# Reshaping a nanobody against a bacterial YbjN domain

The target is a bacterial YbjN domain-containing protein, possibly a single domain of it: MRTTQDIENYLTQLGADYKVIKEGLWMVNLKDVDIDNLVISYVPPLVVFRINLMPVPEKRREEFFKRLLELNAMEMIHGAYGLEGDKIVLIDTLQVENLDLNEIQASIEALYFAVSHHFQELTAYLK

The starting binder is a 121-residue nanobody (VHH): EVQLVESGGGLVQPGGSLRLSCAASGRTDGVVGLGWFRQAPGKGRELVASISTVFAYTYYPDSVEGRFTISRDNAKRMVYLQMNSLRAEDTAVYYCAARTPRGGPDEYDYWGQGTQVTVSS

Co-folded model of the target and the binder:
């Protein structure tokens, strides 16, 4: 069973640019995609990775949401786009039990990939 | 599609230095790692340096640690391998490679055509 110290040690081993907000809550900066709000939360039995990505567009909402569902089905390696209020989020969830370095790396890299690959297309709907 | 083109290979004396370059083009968004591999005649491909584009992590196997340095220039979409204190056993074709998160951390999806490095008197 993994602890908050185990998670923090994994982030350090990866060389992640993170800060401890409080025990079990980390904020990670991903330099190449200019993301400074990747939040990792230790909420047993889960570890949750979350990015606030963009607001819901005011126009072409049906087309936009259809596209998000297509991306979730076809292009997400781990995690998914979601709707929280009027904001689009990226979220991935791992079980704390047997969590290892590779799983944390894979989750962060998958969210990085999604932002890198999709952000320009998705934000075009804000125009 | 990521395209990778290596340059900077050549003939160098033992103890010498060489800097390899790799130009990346195409859809480089979402690349999470870059690496240099080498393949000597009759041998398999061997990772000699890797760098994360997501984290600050670099890796070198024992055979080259302290002698080789990987670096990148994100604005120019370039990856470099500085090779110092070269030895005859460093003679190989050197490949630049790029990784996306579709496989494991040692699975590279895109490869250049390679550049020859020969260390000889």

Residues are numbered sequentially along each chain, with no antibody numbering scheme. All structures and effects described here are computed at the binding interface, and none is measured.

The site combines helical surface with neighboring loops. From the binder's CDR1, R27 and D29 hydrogen-bond to target H117, and V32 rests on target E109 and Y112. In CDR2, V54 meets target Y112, F55 covers target L14, G15, A16 and I108, and A56 forms a backbone hydrogen bond with target G15. In CDR3, R99 makes a salt bridge with target E109, and P101 lies against target I77, E109 and F113. Framework residues R72 and N74 reach target D32.

Each variant is built on, and compared with, the working design, meaning the best one so far.

## CDR1 and the surface around target Y112

The predicted binding outcome for D29S/V31G/V32S/V54W, with the starting design as the point of comparison, is a large loss. The variant cannot be placed on the target with confidence, so its new contacts are unknown. It shortens binder D29, which touches target S116 and H117, and replaces the three binder valines near target Y112 with glycine, serine and a bulky tryptophan. Lost packing and crowding are both plausible, but the substitutions cannot be judged separately.

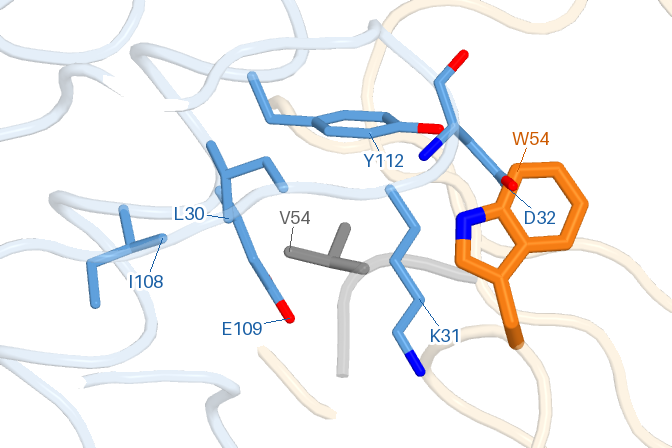
V54W laid onto the earlier pose near target I108, E109 and Y112, with the old side chain gray, the new one orange and target residues blue. Here and below, any dashes link polar atoms that lie close in one sampled model; a bond that most other predictions lack is treated as absent in the text.

The V32I variant is predicted to bind the target worse, and it too lacks a reliable pose. Isoleucine keeps valine's branched, nonpolar character and adds just one carbon. This suggests that binder position 32 has little spare room against target E109 and Y112.

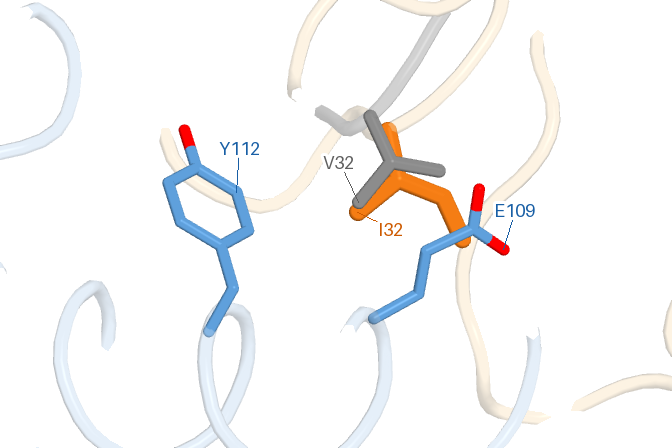
V32I beside target E109 and Y112.

Introducing D29Q/A56V/P101V/R102G is expected to lower binding, and leaves the binding mode uncertain. The substitutions touch all three binder loops: D29 at target H117, A56 at target G15, and P101 and R102 near target I77. Removing a proline and adding a glycine next door could loosen CDR3, although the other changes may matter as much.

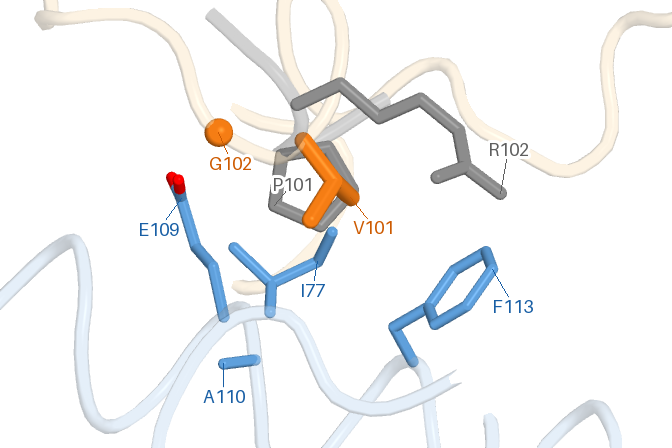
P101V and R102G with target I77, E109, A110 and F113.

## CDR2 and target residues 13 to 16

As a result of A56P, predicted affinity is neither gained nor lost. The proline packs against target G15 in place of alanine's backbone hydrogen bond. Binder V54, F55 and Y57 pick up contacts with target E109, Q105 and L14, respectively. Meanwhile, binder D29 loses its hydrogen bond to target H117, binder V32 leaves target Y112, and binder R72 loses its salt bridge to target D32. The gains and losses appear to cancel, and the starting design stays.

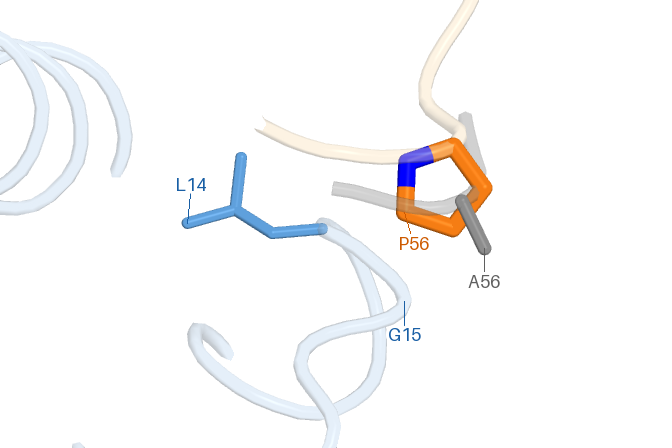
A56P next to target L14 and G15.

Against the target, G30Y/V32A/Y57F is predicted to perform worse than the working design. No dependable pose emerges. Tyrosine adds a large ring where binder G30 grazes target Y112, F113 and S116, while alanine trims the side chain resting on target E109 and Y112. Phenylalanine removes a hydroxyl from binder Y57, which lightly touches target Q13 and L14. Any of these could contribute.

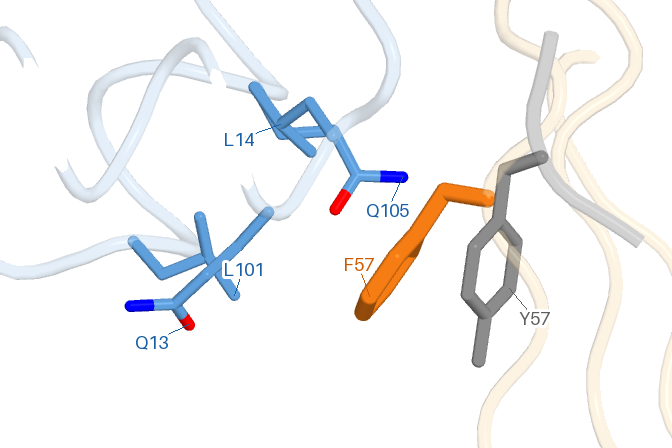
Y57F among target Q13, L14, L101 and Q105.

For G30R/T53L/A56G, the computed binding outcome is a loss, again without a trustworthy pose. Binder G30 and T53 only brush the target, and both become larger. Binder A56, which bonds to the backbone of target G15, becomes a more flexible glycine. The old contacts do not reveal which change matters.

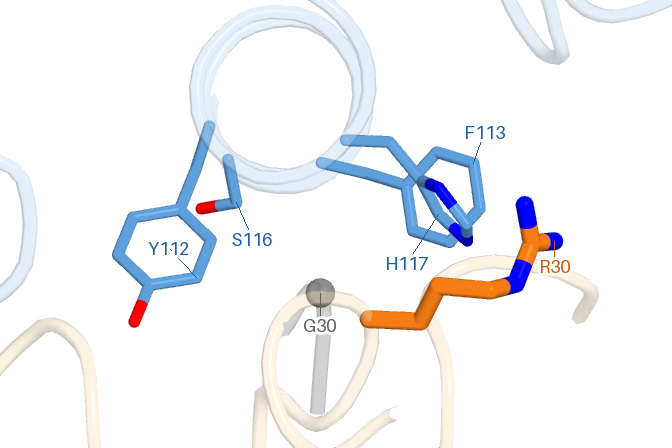
G30R laid onto the earlier pose near target Y112, F113, S116 and H117.

The T53G/F55W/P101L/R102G variant binds far worse in the prediction, and its position on the target is unresolved. Tryptophan may be too large for the spot binder F55 fills between target L14 and I108. However, the variant also adds two glycines and removes the proline lying on target F113, so loosened loops are another possible cause.

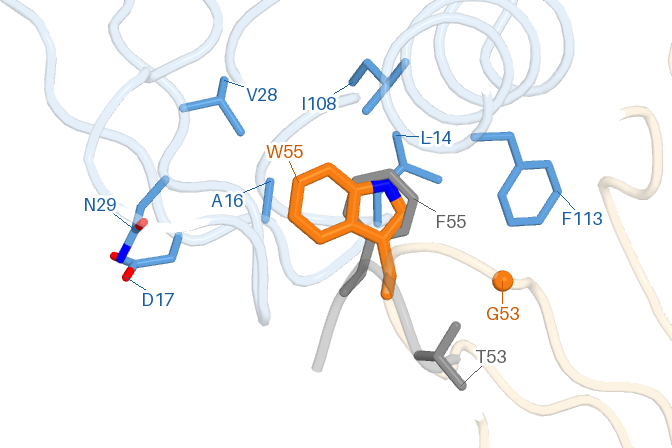
F55W and T53G, with target residues including L14, A16, I108 and F113.

Introducing F55L/G103R/G104K is predicted to raise binding, and this variant becomes the working design. Leucine keeps phenylalanine's contacts with target L14, A16 and I108, gives up G15 and reaches Q105. Around it, binder S52 gains a hydrogen bond to target E109, binder V54 packs on that same glutamate, and binder Y57 settles on target Q13. The costs are binder V32's contact with target Y112, binder A56's backbone bond to target G15, and binder R72's salt bridge.

A smaller nonpolar side chain may let CDR2 sit more snugly. The new binder R103 and K104 make no lasting target contact, but they could stiffen CDR3 or complement this acidic target's charge, so leucine cannot take sole credit.

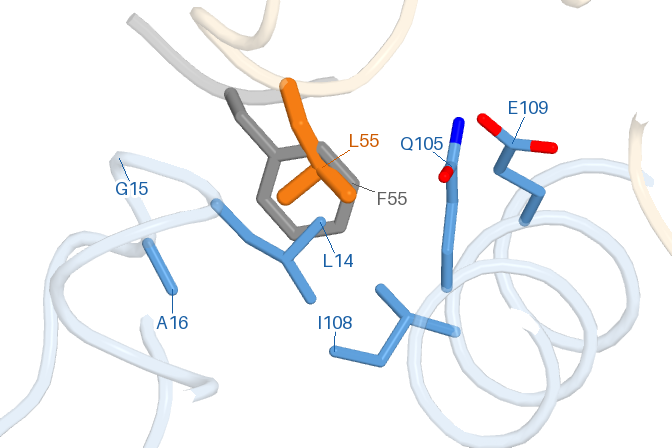
F55L amid target L14, G15, A16, Q105, I108 and E109.

## CDR3 and the surroundings of target E109

With P105Q, predicted affinity is lost. Binder P105 lies against target N102, Q105 and A106, whereas the glutamine replacing it finds no steady partner. Proline's compact ring probably offers both a packing surface and a fixed loop shape that a flexible polar chain cannot match.

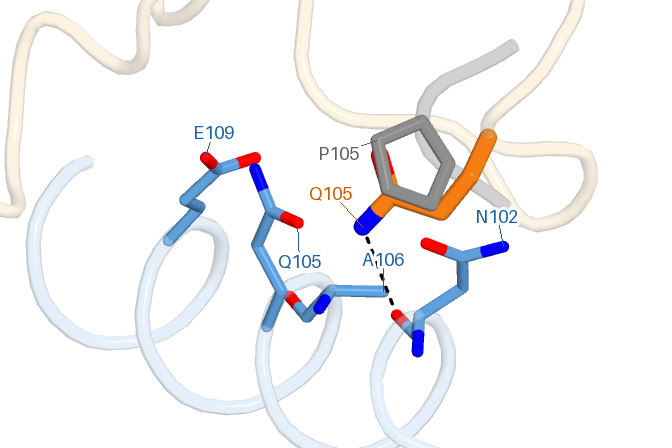
P105Q opposite target N102, Q105, A106 and E109.

The G30H/Y57N/R99K/R102M variant is expected to perform far worse than the working design, and it has no convincing pose. Binder Y57 now spreads over target Q13, L14, L101 and Q105, an area asparagine is too small to cover. Lysine keeps the charge of binder R99 but changes the reach and geometry available for pairing with target E109. These are likelier causes than changes at the lightly engaged binder positions 30 and 102, though none is tested alone here.

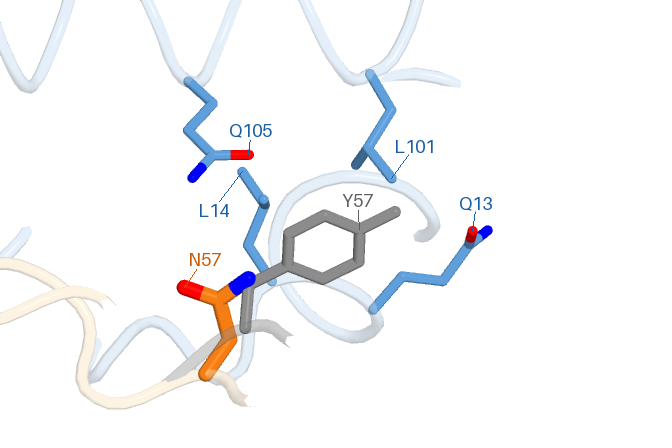
Y57N with target Q13, L14, L101 and Q105.

The modelled binding outcome for G30F/S52L/R103M is a large loss, with no reliable placement. Leucine cannot reproduce binder S52's hydrogen bond to target E109, and would put a nonpolar group beside that carboxylate. The variant also adds bulk near target F113 and H117 and removes a positive charge from CDR3, so the blame remains uncertain.

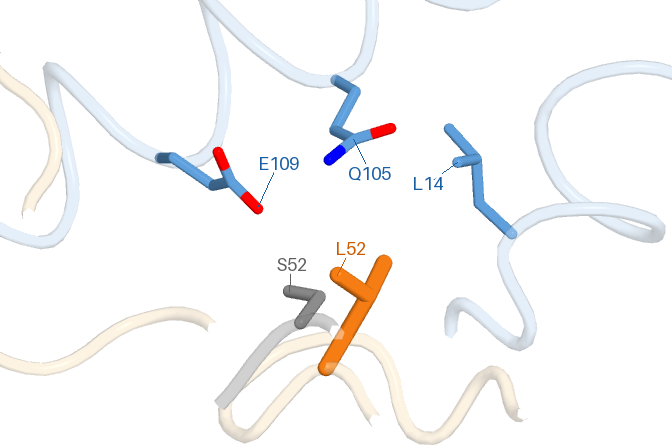
S52L near target L14, Q105 and E109.

The R102N variant is predicted to bind about as well as the working design, and is not kept. Binder R102 only skims target I77, while asparagine packs against it. The added contact brings no clear benefit, and the arginine's length and charge seem dispensable.

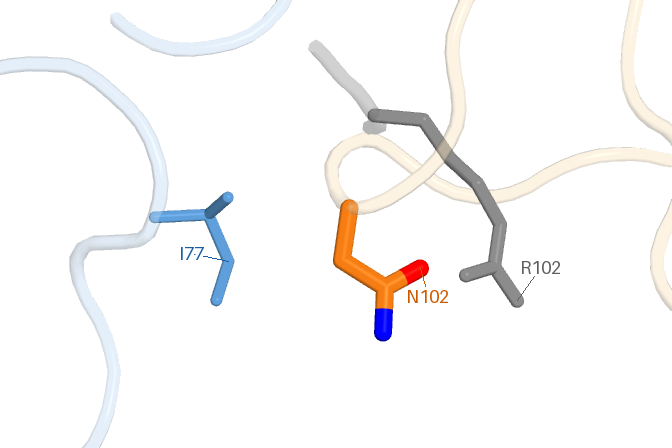
R102N beside target I77.

## The patches under binder positions 57 and 101

Introducing Y57P is expected to lower binding sharply, and the pose becomes uncertain. Proline cannot span target Q13, L14, L101 and Q105 as the tyrosine does, and it also constrains the CDR2 backbone. This single substitution shows that the position matters in the prediction, without separating lost packing from a distorted loop.

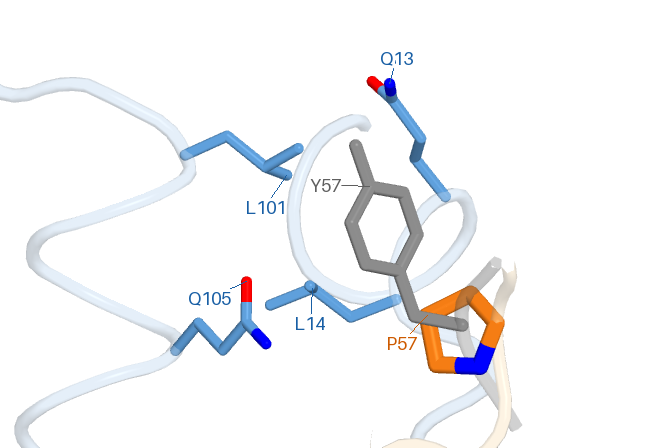
Y57P laid onto the earlier pose, with target Q13, L14, L101 and Q105.

As a result of G30E/L55V/Y57S/P101L, much predicted affinity is lost, along with any clear pose. Valine and serine shrink the binder side chains that cover target L14 and Q105. Leucine enlarges the one on target A110 and F113, and glutamate brings negative charge toward an acidic protein. The result fits a need for a large residue at binder position 57, but does not isolate it.

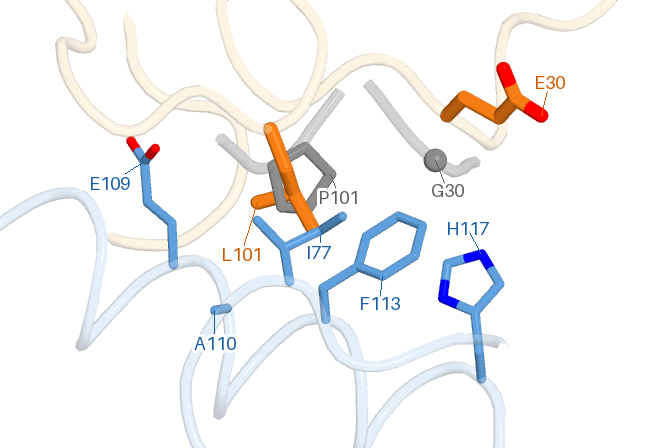
P101L and G30E with target I77, E109, A110, F113 and H117.

Against the target, G30S/L34M/P101V is computed to perform on par with the working design, which stays unchanged. Valine preserves binder P101's packing on target A110 and F113. Binder S30 only grazes target F113, and binder position 34 has no steady target contact before or after. Proline is therefore not indispensable at 101, and the earlier setback involving P101V may reflect its companion substitutions or the different background.

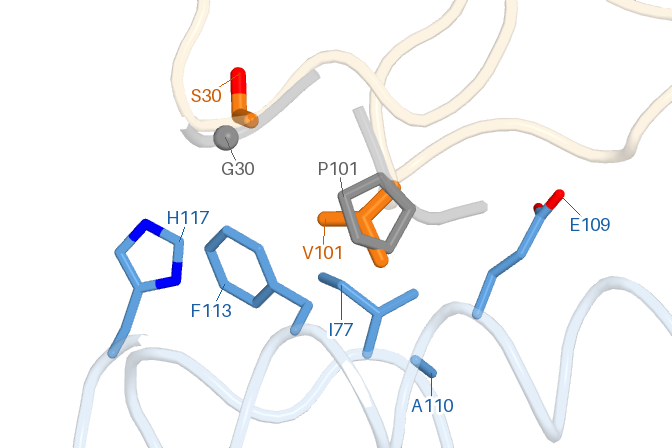
P101V and G30S with target I77, E109, A110, F113 and H117.

## Contacts around target G15, E109 and H78

The predicted binding outcome for A56P, now made on the design carrying F55L/G103R/G104K, is a large gain. It becomes the working design. Alanine's backbone hydrogen bond, here with target L14, gives way to proline packing on target G15.

The same substitution was neutral on the starting design. There it came with the loss of binder V32's contact with target Y112 and binder R72's salt bridge, both already absent here. Proline may now stiffen a well-seated CDR2 at less cost. That explanation is an inference, but the comparison shows why a neutral substitution can be worth retesting after its neighbors change.

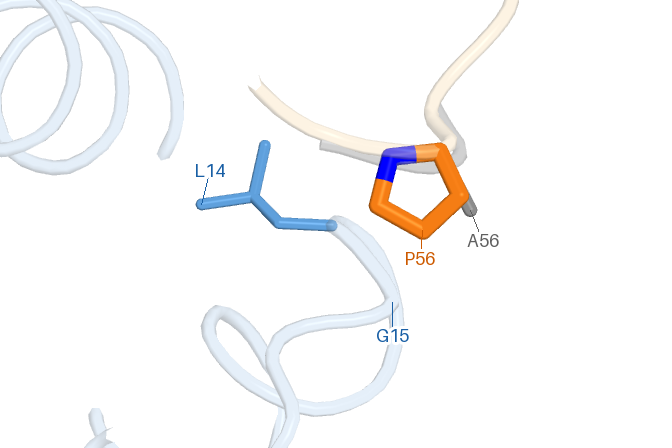
A56P beside target L14 and G15.

The R99N variant is predicted to bind far worse. Arginine forms a salt bridge with target E109, while the shorter, neutral asparagine keeps no steady contact with the target. Because nothing else is substituted, this is strong support for the importance of that charge pair. Being polar is evidently not enough at this position.

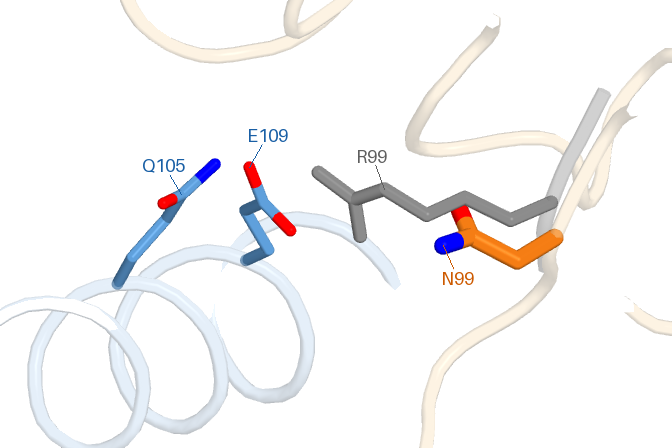
R99N opposite target Q105 and E109.

Introducing G30S/T53L/T100S/R102N is expected to raise binding, and the variant becomes the working design. Contacts at the substituted binder positions hardly change: S30 brushes target F113, L53 and S100 have no steady target partner, and N102 keeps the backbone hydrogen bond to target H78 that R102 has in the preceding design. Elsewhere, binder V32 gains packing on target F113 and binder R103 gains a backbone hydrogen bond to target H78, while binder P105 leaves target A106. A subtle change in loop shape may be responsible, but no single substitution can be credited.

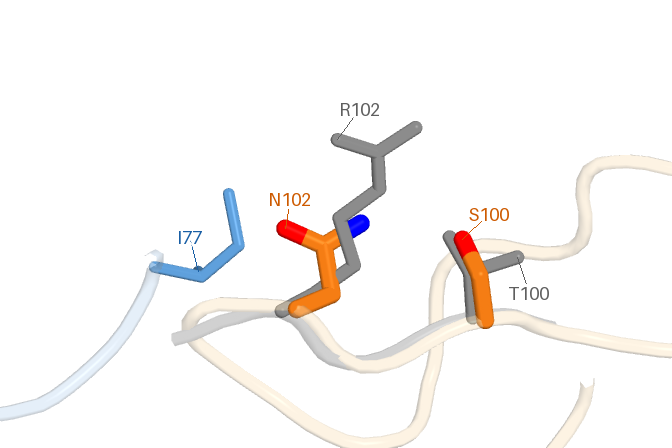
R102N and T100S near target I77.

## The resulting interface

The best design overall carries G30S/T53L/F55L/A56P/T100S/R102N/G103R/G104K. It has a confidently modelled interface and is predicted to bind far better than the starting nanobody.

Its sequence is: EVQLVESGGGLVQPGGSLRLSCAASGRTDSVVGLGWFRQAPGKGRELVASISLVLPYTYYPDSVEGRFTISRDNAKRMVYLQMNSLRAEDTAVYYCAARSPNRKPDEYDYWGQGTQVTVSS

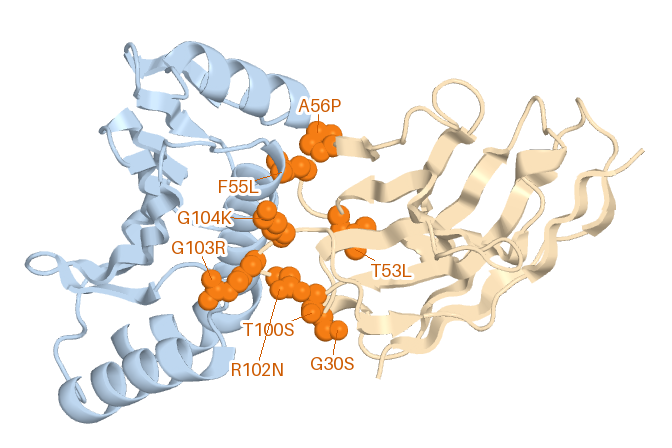
The whole final complex, with the target pale blue, the binder pale orange and side chains that differ from the start shown as orange spheres.

## What this target wants from a binder

The predictions favor a binder organized around target E109, with a long, positive arginine at binder position 99 for the salt bridge. A small hydrogen-bonding serine at 52 and valines at 32 and 54 surround the same glutamate, with the valines also reaching target F113 and Y112, respectively.

Around target L14, they favor a medium-sized nonpolar leucine at binder position 55, a proline at 56 in that setting, and a broad tyrosine at 57. In CDR3, they favor proline at 105 against target N102 and Q105, and a compact proline or valine at 101 against target A110 and F113. Binder positions 102 and 103 hold target H78 through backbone hydrogen bonds, and 102 accepts either arginine or asparagine. Binder D29 adds a backbone bond to target H117.

The clearest changes to avoid are those predicted to weaken binding on their own: R99N, Y57P, P105Q and V32I. Side chains larger than serine at binder position 30, and leucine at 52 or 101, appear only in poorer variants with several substitutions, so the case against them is less certain.